# Nanobody substitutions against a DUF2642 domain-containing protein

The target is a DUF2642 domain-containing protein from Bacillales, possibly a single domain of it.

Target sequence: MSHIEWTLSDPFVYQGLLELEGEMIGIQTTRGTLRGKLESVQPDHIMVEMGGRLFSVRVAQIIWFYRDEDDKKHHE

Starting nanobody, numbered sequentially along the chain: QVQLVESGGGLVQVGGSLRLSCVVSGSVFGIKSMGWYRQAPGKRREMVADITGKGYLVYAGSVKGRFTISRDNAKKTSYLQMNNVKPEDTGVYYCRLLTRDKYWGQGTQVTVSS

In silico complex, binder last:
Amino acid sequence: MSHIEWTLSDPFVYQGLLELEGEMIGIQTTRGTLRGKLESVQPDHIMVEMGGRLFSVRVAQIIWFYRDEDDKKHHE
Amino acid sequence: QVQLVESGGGLVQVGGSLRLSCVVSGSVFGIKSMGWYRQAPGKRREMVADITGKGYLVYAGSVKGRFTISRDNAKKTSYLQMNNVKPEDTGVYYCRLLTRDKYWGQGTQVTVSS
Repeated sequence: MSHIEWTLSDPFVYQGLLELEGEMIGIQTTRGTLRGKLESVQPDHIMVEMGGRLFSVRVAQIIWFYRDEDDKKHHE
Repeated sequence: QVQLVESGGGLVQVGGSLRLSCVVSGSVFGIKSMGWYRQAPGKRREMVADITGKGYLVYAGSVKGRFTISRDNAKKTSYLQMNNVKPEDTGVYYCRLLTRDKYWGQGTQVTVSS
């Protein structure tokens, strides 16, 4: 039985996304920005939940990504 | 308490083979990824192979066709079969488990000699 198999010439994008699985992230794509919960990471696509909807985002269309942390300042 | 213990590292001649094992102890639920990473001196830790939550096999290009990742669910063990090893494969190999939490093993040294 054959398995689906991927070879990554530069695996650090995949590695970086795996580190953030389950967390809120921000993503710049070639077509705009999005922010949501990173629900699933596969080598060719990620699943991001935003506003009750689950979006499939092609890894090839990601320019940069980051952990979306609360940066609210102290003094409240 | 979840722990990952690697074994099988050691000295291997260029062109030889070595099989690494990673045994998971403790209760583990919701596995999203289980893989192998390596770190050579002066380099950052890099993914070598991974099994995704959907069962996809993912390999770094540098090990394409030489390394095979597999898993035995009954033994809670992941394997990395390293064939036709090269000097570039020298480093500390770490097993990694991703669930809601991120777990790393302690590492096992692989040294490829000519």

Nothing here is measured in the laboratory: every structure is computed, and each effect is judged from a predicted interface.

## D50Q + Y56N

In the binder's CDR2, D50 hydrogen-bonds to target Y14, and Y56 rests against target I4 and P43. The predicted call is a large reduction in binding. The candidate has no reliable placement on the target. Losing the carboxylate that accepts a hydrogen bond, or the ring that covers nonpolar side chains, could be responsible.

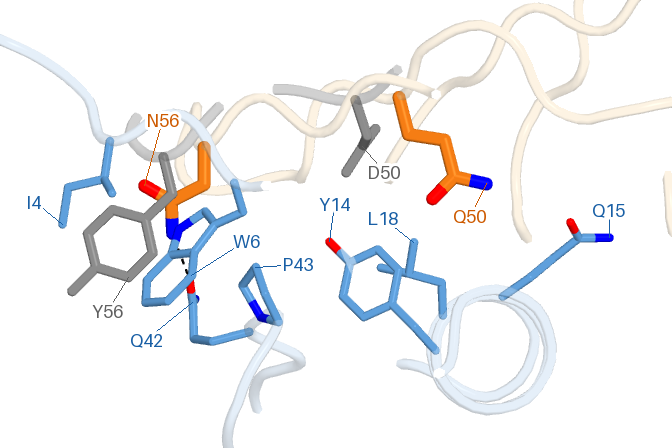
D50Q + Y56N near target I4, Y14, Q42 and P43, with old side chains gray, new ones orange and target residues blue. Dashes in these pictures mark polar contacts in a single prediction; some don't hold up in repeat predictions, and the text doesn't count them.

## Y56W + L57I

Beside binder Y56 and its contacts with target I4 and P43, L57 touches target H3 and E5 and pairs its backbone with I4 and W6. In the prediction, these substitutions appear to impair binding severely. No dependable pose emerges. Tryptophan may fit poorly, though its effect cannot be separated from that of isoleucine.

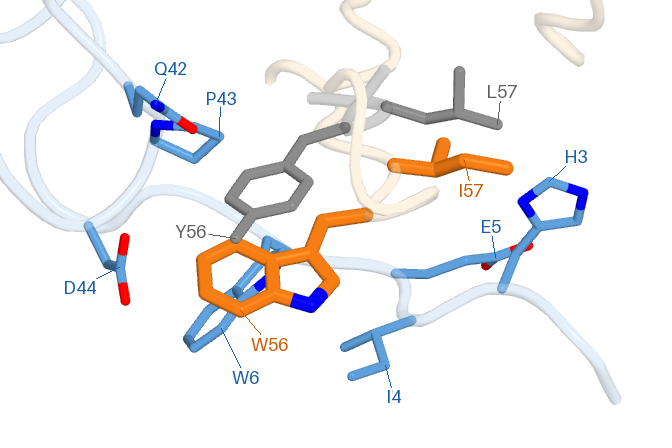
Y56W + L57I near target H3, I4, E5 and P43.

## L57Y + K102G

Binder L57 lies against target H3 and E5, while K102 in CDR3 forms salt bridges with target E19 and E23. Carrying both substitutions, the binder is predicted to bind far worse than the best design so far. Its position is uncertain, but glycine necessarily removes a positive charge facing an acidic patch, a plausible cost.

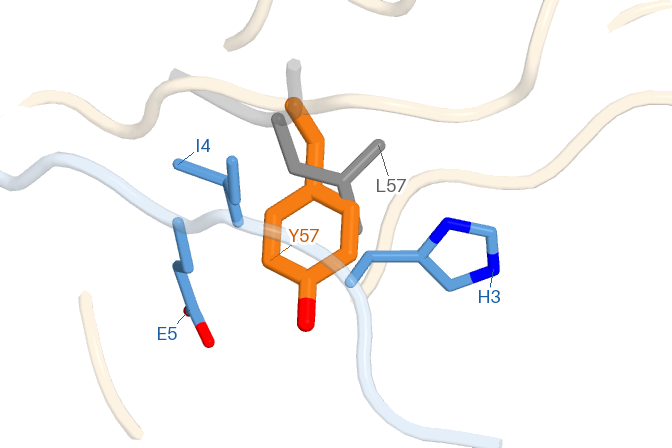
L57Y laid onto the earlier design's pose, near target H3, I4 and E5.

## G55A + L57A

In CDR2, G55 only grazes target H3, whereas L57 covers H3 and E5. Predicted engagement of the target wanes sharply, and the complex is poorly defined. Alanine may be too small at binder position 57 to shelter the neighboring backbone hydrogen bonds, although the change at 55 could also contribute.

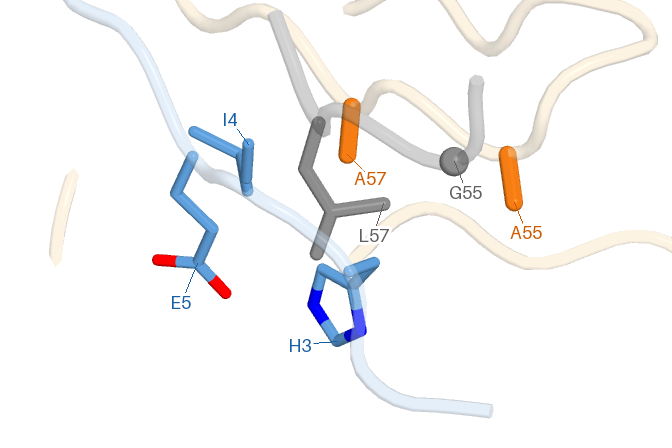
G55A + L57A near target H3, I4 and E5.

## L57I + L98N

Binder L57 contacts target H3 and E5, and L98 in CDR3 leans on target L18 and E21. The substitutions enhance predicted affinity, and this candidate becomes the best design so far. I57 keeps the leucine's contacts, N98 only brushes its partners, and binder K102 gains a hydrogen bond to the backbone of target E21. A polar residue may suit this acidic edge, but neither substitution can take sole credit.

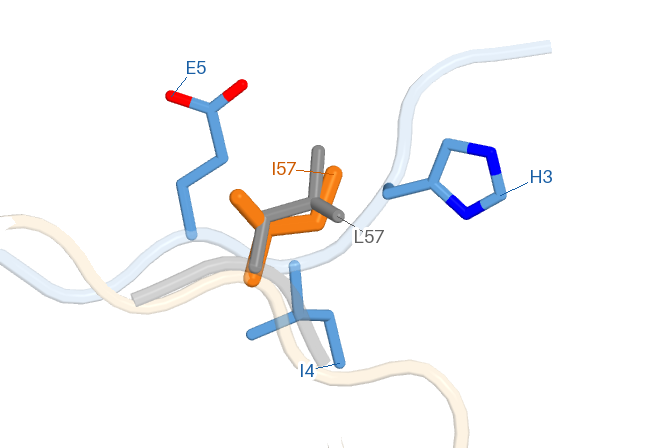
L57I near target H3, I4 and E5.

## G30S + D101N

Neither G30 in CDR1 nor D101 in CDR3 touches the target consistently. The likely reading is no real difference in predicted affinity, so the substitutions are not kept. The new residues also lack steady contacts, which presumably explains the indifference.

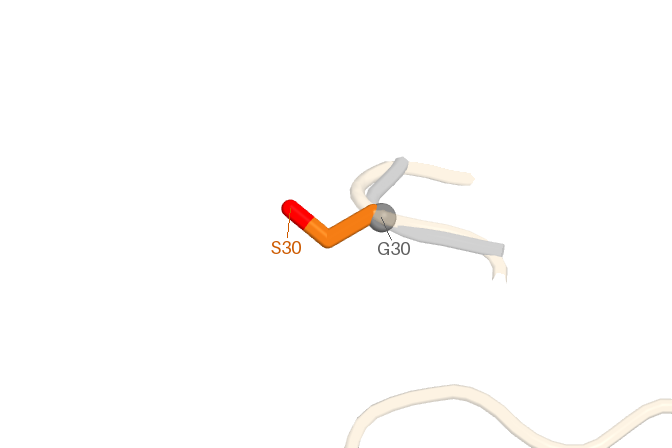
G30S, with no target residue close enough to be drawn.

## K54I + I57S

In CDR2, K54 lies along target Q42, and I57 covers target H3 and E5. The prediction here is a steep fall in binding, with no trustworthy pose. Serine, like alanine, may offer too little bulk at binder position 57, and isoleucine may be a poor neighbor for the polar Q42.

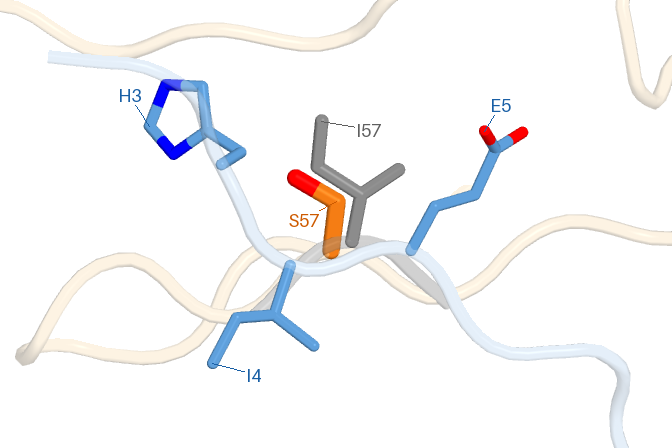
I57S near target H3, I4 and E5.

## V58L + R96N

V58 in CDR2 nestles among target W6, L8, Y14 and P43, while R96 in CDR3 forms a salt bridge with target E19. The pair appears to weaken predicted binding greatly, leaving the arrangement unresolved. Leucine could crowd a pocket that valine already fills, and neutral asparagine cannot maintain a salt bridge.

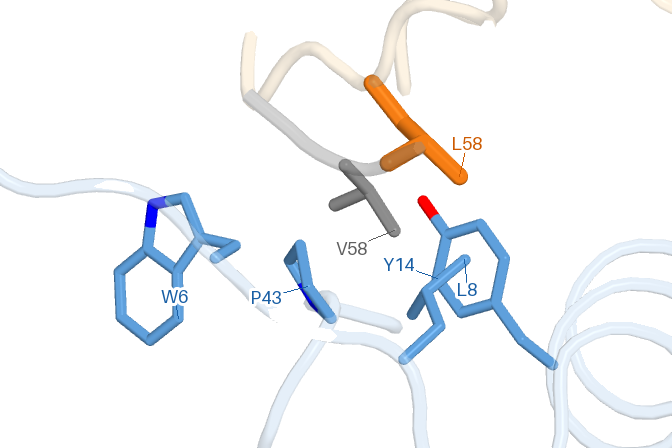
V58L among target W6, L8, Y14 and P43.

## Y56H + Y59I

Binder Y56 now contacts target I4, W6 and P43, and Y59, also in CDR2, pairs its backbone with target W6 and L8. With these substitutions, the binder is expected to bind far worse than the best design so far. The candidate cannot be placed with confidence. Histidine's smaller, more polar ring may cover the hydrophobic patch poorly, and isoleucine might disturb the backbone pairing.

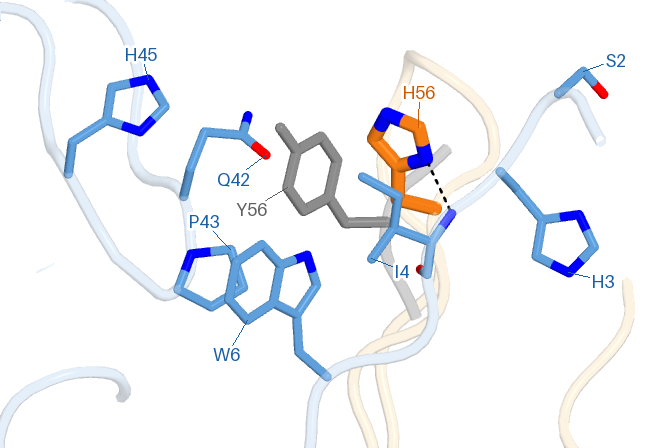
Y56H near target I4, W6, Q42 and P43.

## D50I + K102Y

Binder D50 hydrogen-bonds to target Y14, while K102 touches target E19 and bonds to the backbone of E21. Modelled engagement drops steeply, and no clear binding mode remains. Isoleucine has no side-chain hydrogen-bond acceptor and tyrosine no positive charge, so either could be a chemical mismatch.

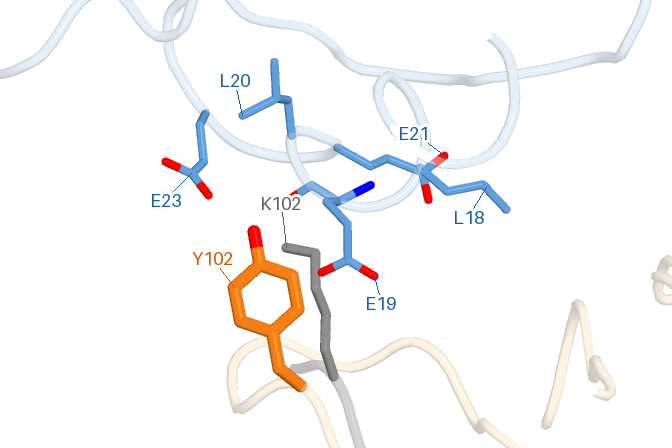
K102Y laid onto the earlier design's pose, near target E19, E21 and E23.

## V58M + K102R

Binder V58 fills the pocket of target W6, L8, Y14 and P43, and K102 meets target E19 and E21. These substitutions greatly reduce predicted affinity and give no reliable complex. Arginine preserves the charge, which casts suspicion on the longer methionine, though lysine's particular shape may matter too.

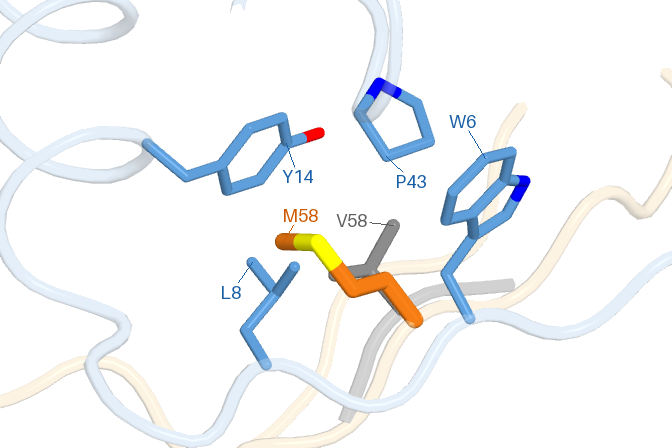
V58M laid onto the earlier design's pose, among target W6, L8, Y14 and P43.

## Y56K + N98L

Binder Y56 covers target I4, W6 and P43, whereas N98 makes only glancing contact with target L18 and E21. The prediction reads as a large loss in affinity, without a settled pose. Leucine merely restores the starting residue, so the likelier cause is replacing the aromatic ring with a flexible, charged lysine.

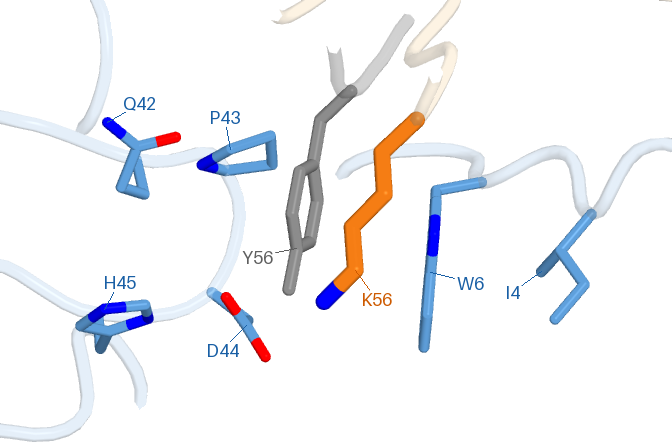
Y56K near target I4, W6, P43 and D44.

## F29D + G53S

F29 in CDR1 and G53 in CDR2 have no steady contact with the target. The predicted call is enhanced binding, and both substitutions join L57I + L98N in the best design so far.

Neither new residue holds a contact, but CDR2 settles differently. Binder G55 gains backbone pairing with target I4, and Y56 touches and hydrogen-bonds to target D44. Meanwhile, binder T52 and I57 lose packing against target Q42 and E5, respectively, and G61 loses its backbone bond to target L8. The benefit may come indirectly from loop shape.

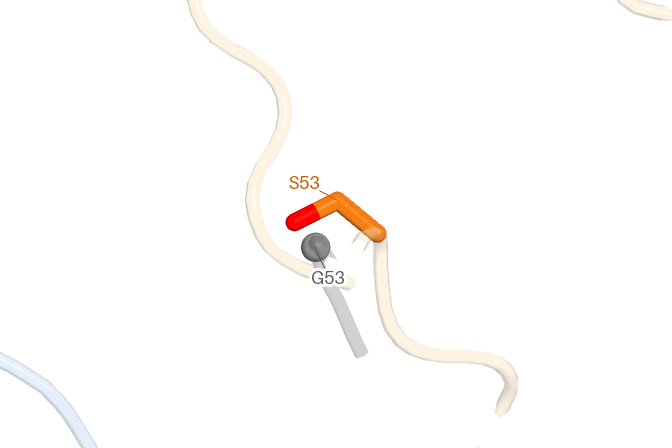
G53S, with no target residue close enough to be drawn.

## Y56T + I57L

Binder Y56 now spans target I4, W6, Q42, P43 and D44, while the I57 side chain touches target H3. These substitutions appear to impair predicted binding. T56 reaches only I4 and P43, and binder G55 loses its pairing with I4. L57 regains target E5, binder S53 bonds to target Q42, and the lost T52 and G61 contacts return. These gains apparently cannot replace the tyrosine's broad coverage.

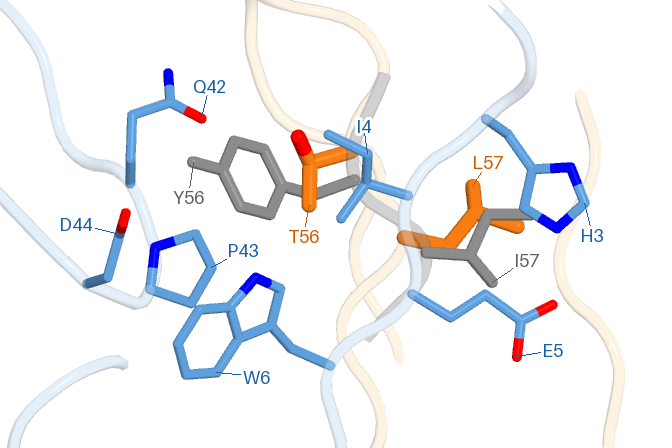
Y56T + I57L near target H3, I4, E5, P43 and D44.

## K54R + I57T

Binder K54 rests on target Q42, and I57 on target H3. Carrying these substitutions, the binder is predicted to bind much worse than the best design so far, and its placement is doubtful. Threonine follows alanine and serine as a small residue at 57 in a weaker candidate, suggesting that bulk matters, although position 54 again changes alongside it.

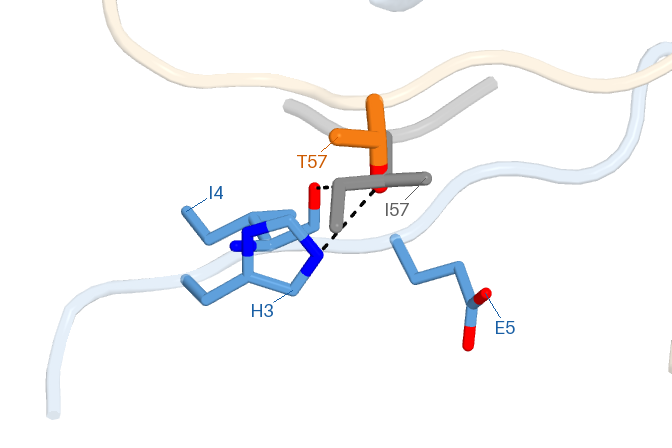
I57T near target H3, I4 and E5.

## Y56P + R96K

Binder Y56 covers the target from I4 across to D44, and R96 pairs with target E19. Computed engagement falls markedly. K96 keeps the salt bridge, but P56 touches only target P43. Binder T52 and G55 lose hydrogen bonds to target Q42 and I4, respectively, although G61 regains target L8. Proline is the likelier cause, since it removes the aromatic surface and constrains the backbone.

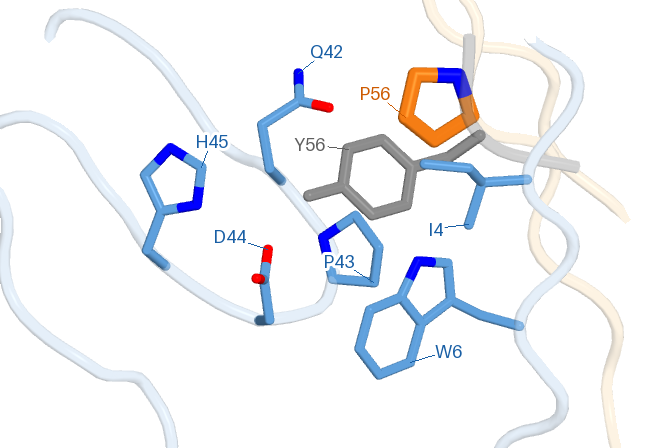
Y56P near target I4, W6, P43 and D44.

## G55R + I57Y

Binder G55 meets target I4 through its backbone, while I57 touches target H3 and pairs with I4 and W6. The substitutions enhance predicted affinity and are carried into the best design so far.

R55 lies against target M1 and H3 and hydrogen-bonds to the backbone of S2. Y57 covers H3 and E5, and both positions retain their backbone pairing. Binder Y59 loses contact with E5, and N98 loses a hydrogen bond to target E21. Wider coverage of the target's N terminus probably outweighs these losses. Y57's presence here also suggests that K102G drove the earlier decline, though the surrounding sequence differs.

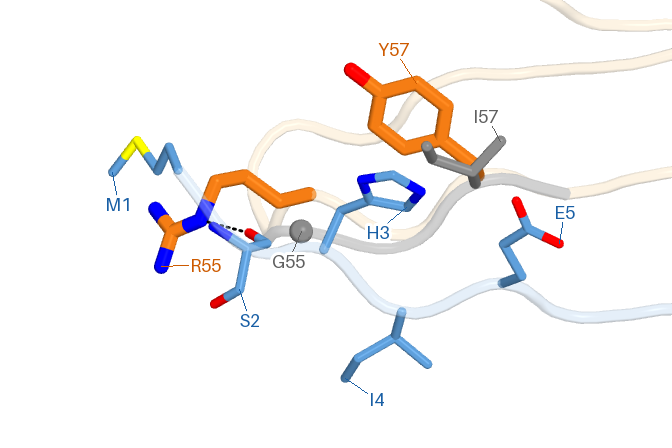
G55R + I57Y near target M1, S2, H3, I4 and E5.

## Y57R + N98Y

Binder Y57 covers target H3 and E5, and N98 just brushes target L18. The likely reading is a large loss in predicted affinity. R57 keeps H3 and the backbone pairing but loses E5 despite its complementary charge, and binder R55 loses its bond to target S2. Y98 gains packing against L18 and a hydrogen bond to target E19. A looser hold on the N terminus may explain the decline, but the substitutions are not tested separately.

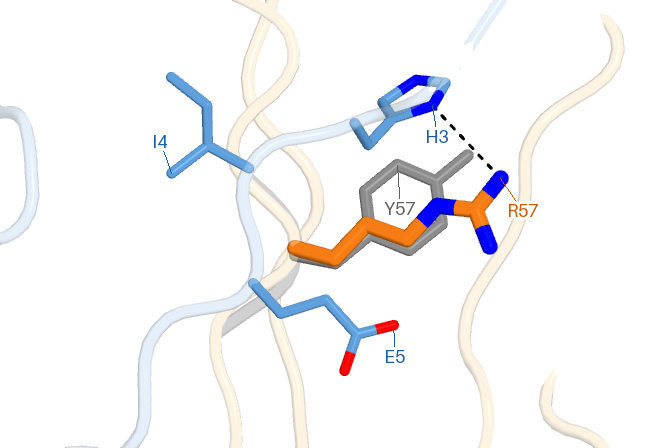
Y57R near target H3, I4 and E5.

## F29D + G53S + G55R + L57Y + L98N

The best design overall carries these five substitutions. It is predicted to bind far better than the starting nanobody, with a confidently modelled interface.

Final sequence: QVQLVESGGGLVQVGGSLRLSCVVSGSVDGIKSMGWYRQAPGKRREMVADITSKRYYVYAGSVKGRFTISRDNAKKTSYLQMNNVKPEDTGVYYCRLNTRDKYWGQGTQVTVSS

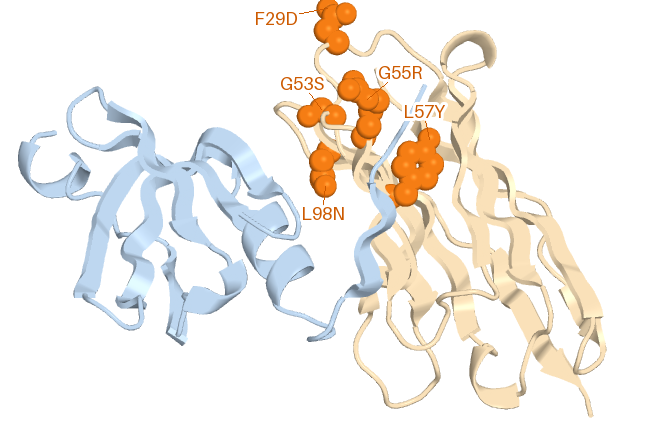
The final complex, with the target pale blue, the binder pale orange and side chains that differ from the start as orange spheres.

## What the predictions favor

The predictions favor a CDR2 that runs as a strand alongside the target, with binder positions 55, 57 and 59 pairing with the backbone of target I4, W6 and L8. They favor a long arginine at 55 reaching the N terminus and a large, uncharged side chain at 57 over target H3 and E5. Tyrosine at 56 supplies both hydrophobic cover and a hydrogen bond to target D44, while compact valine at 58 fits the pocket beside target Y14.

Around this core, the favored binder keeps D50 bonded to target Y14, T52 and K54 against target Q42, and positive R96 and K102 facing target E19. Its unchanged framework residues Y37 and R44 to M47 meet target F12, Y14 and Q15. D29, S53 and N98 accompany gains with little direct contact.

The predictions discourage replacing binder Y56, lengthening V58, placing small residues or arginine at 57, and removing the charges at 50, 96 and 102. Because every candidate changes two positions, these preferences remain inferences from pairs of substitutions.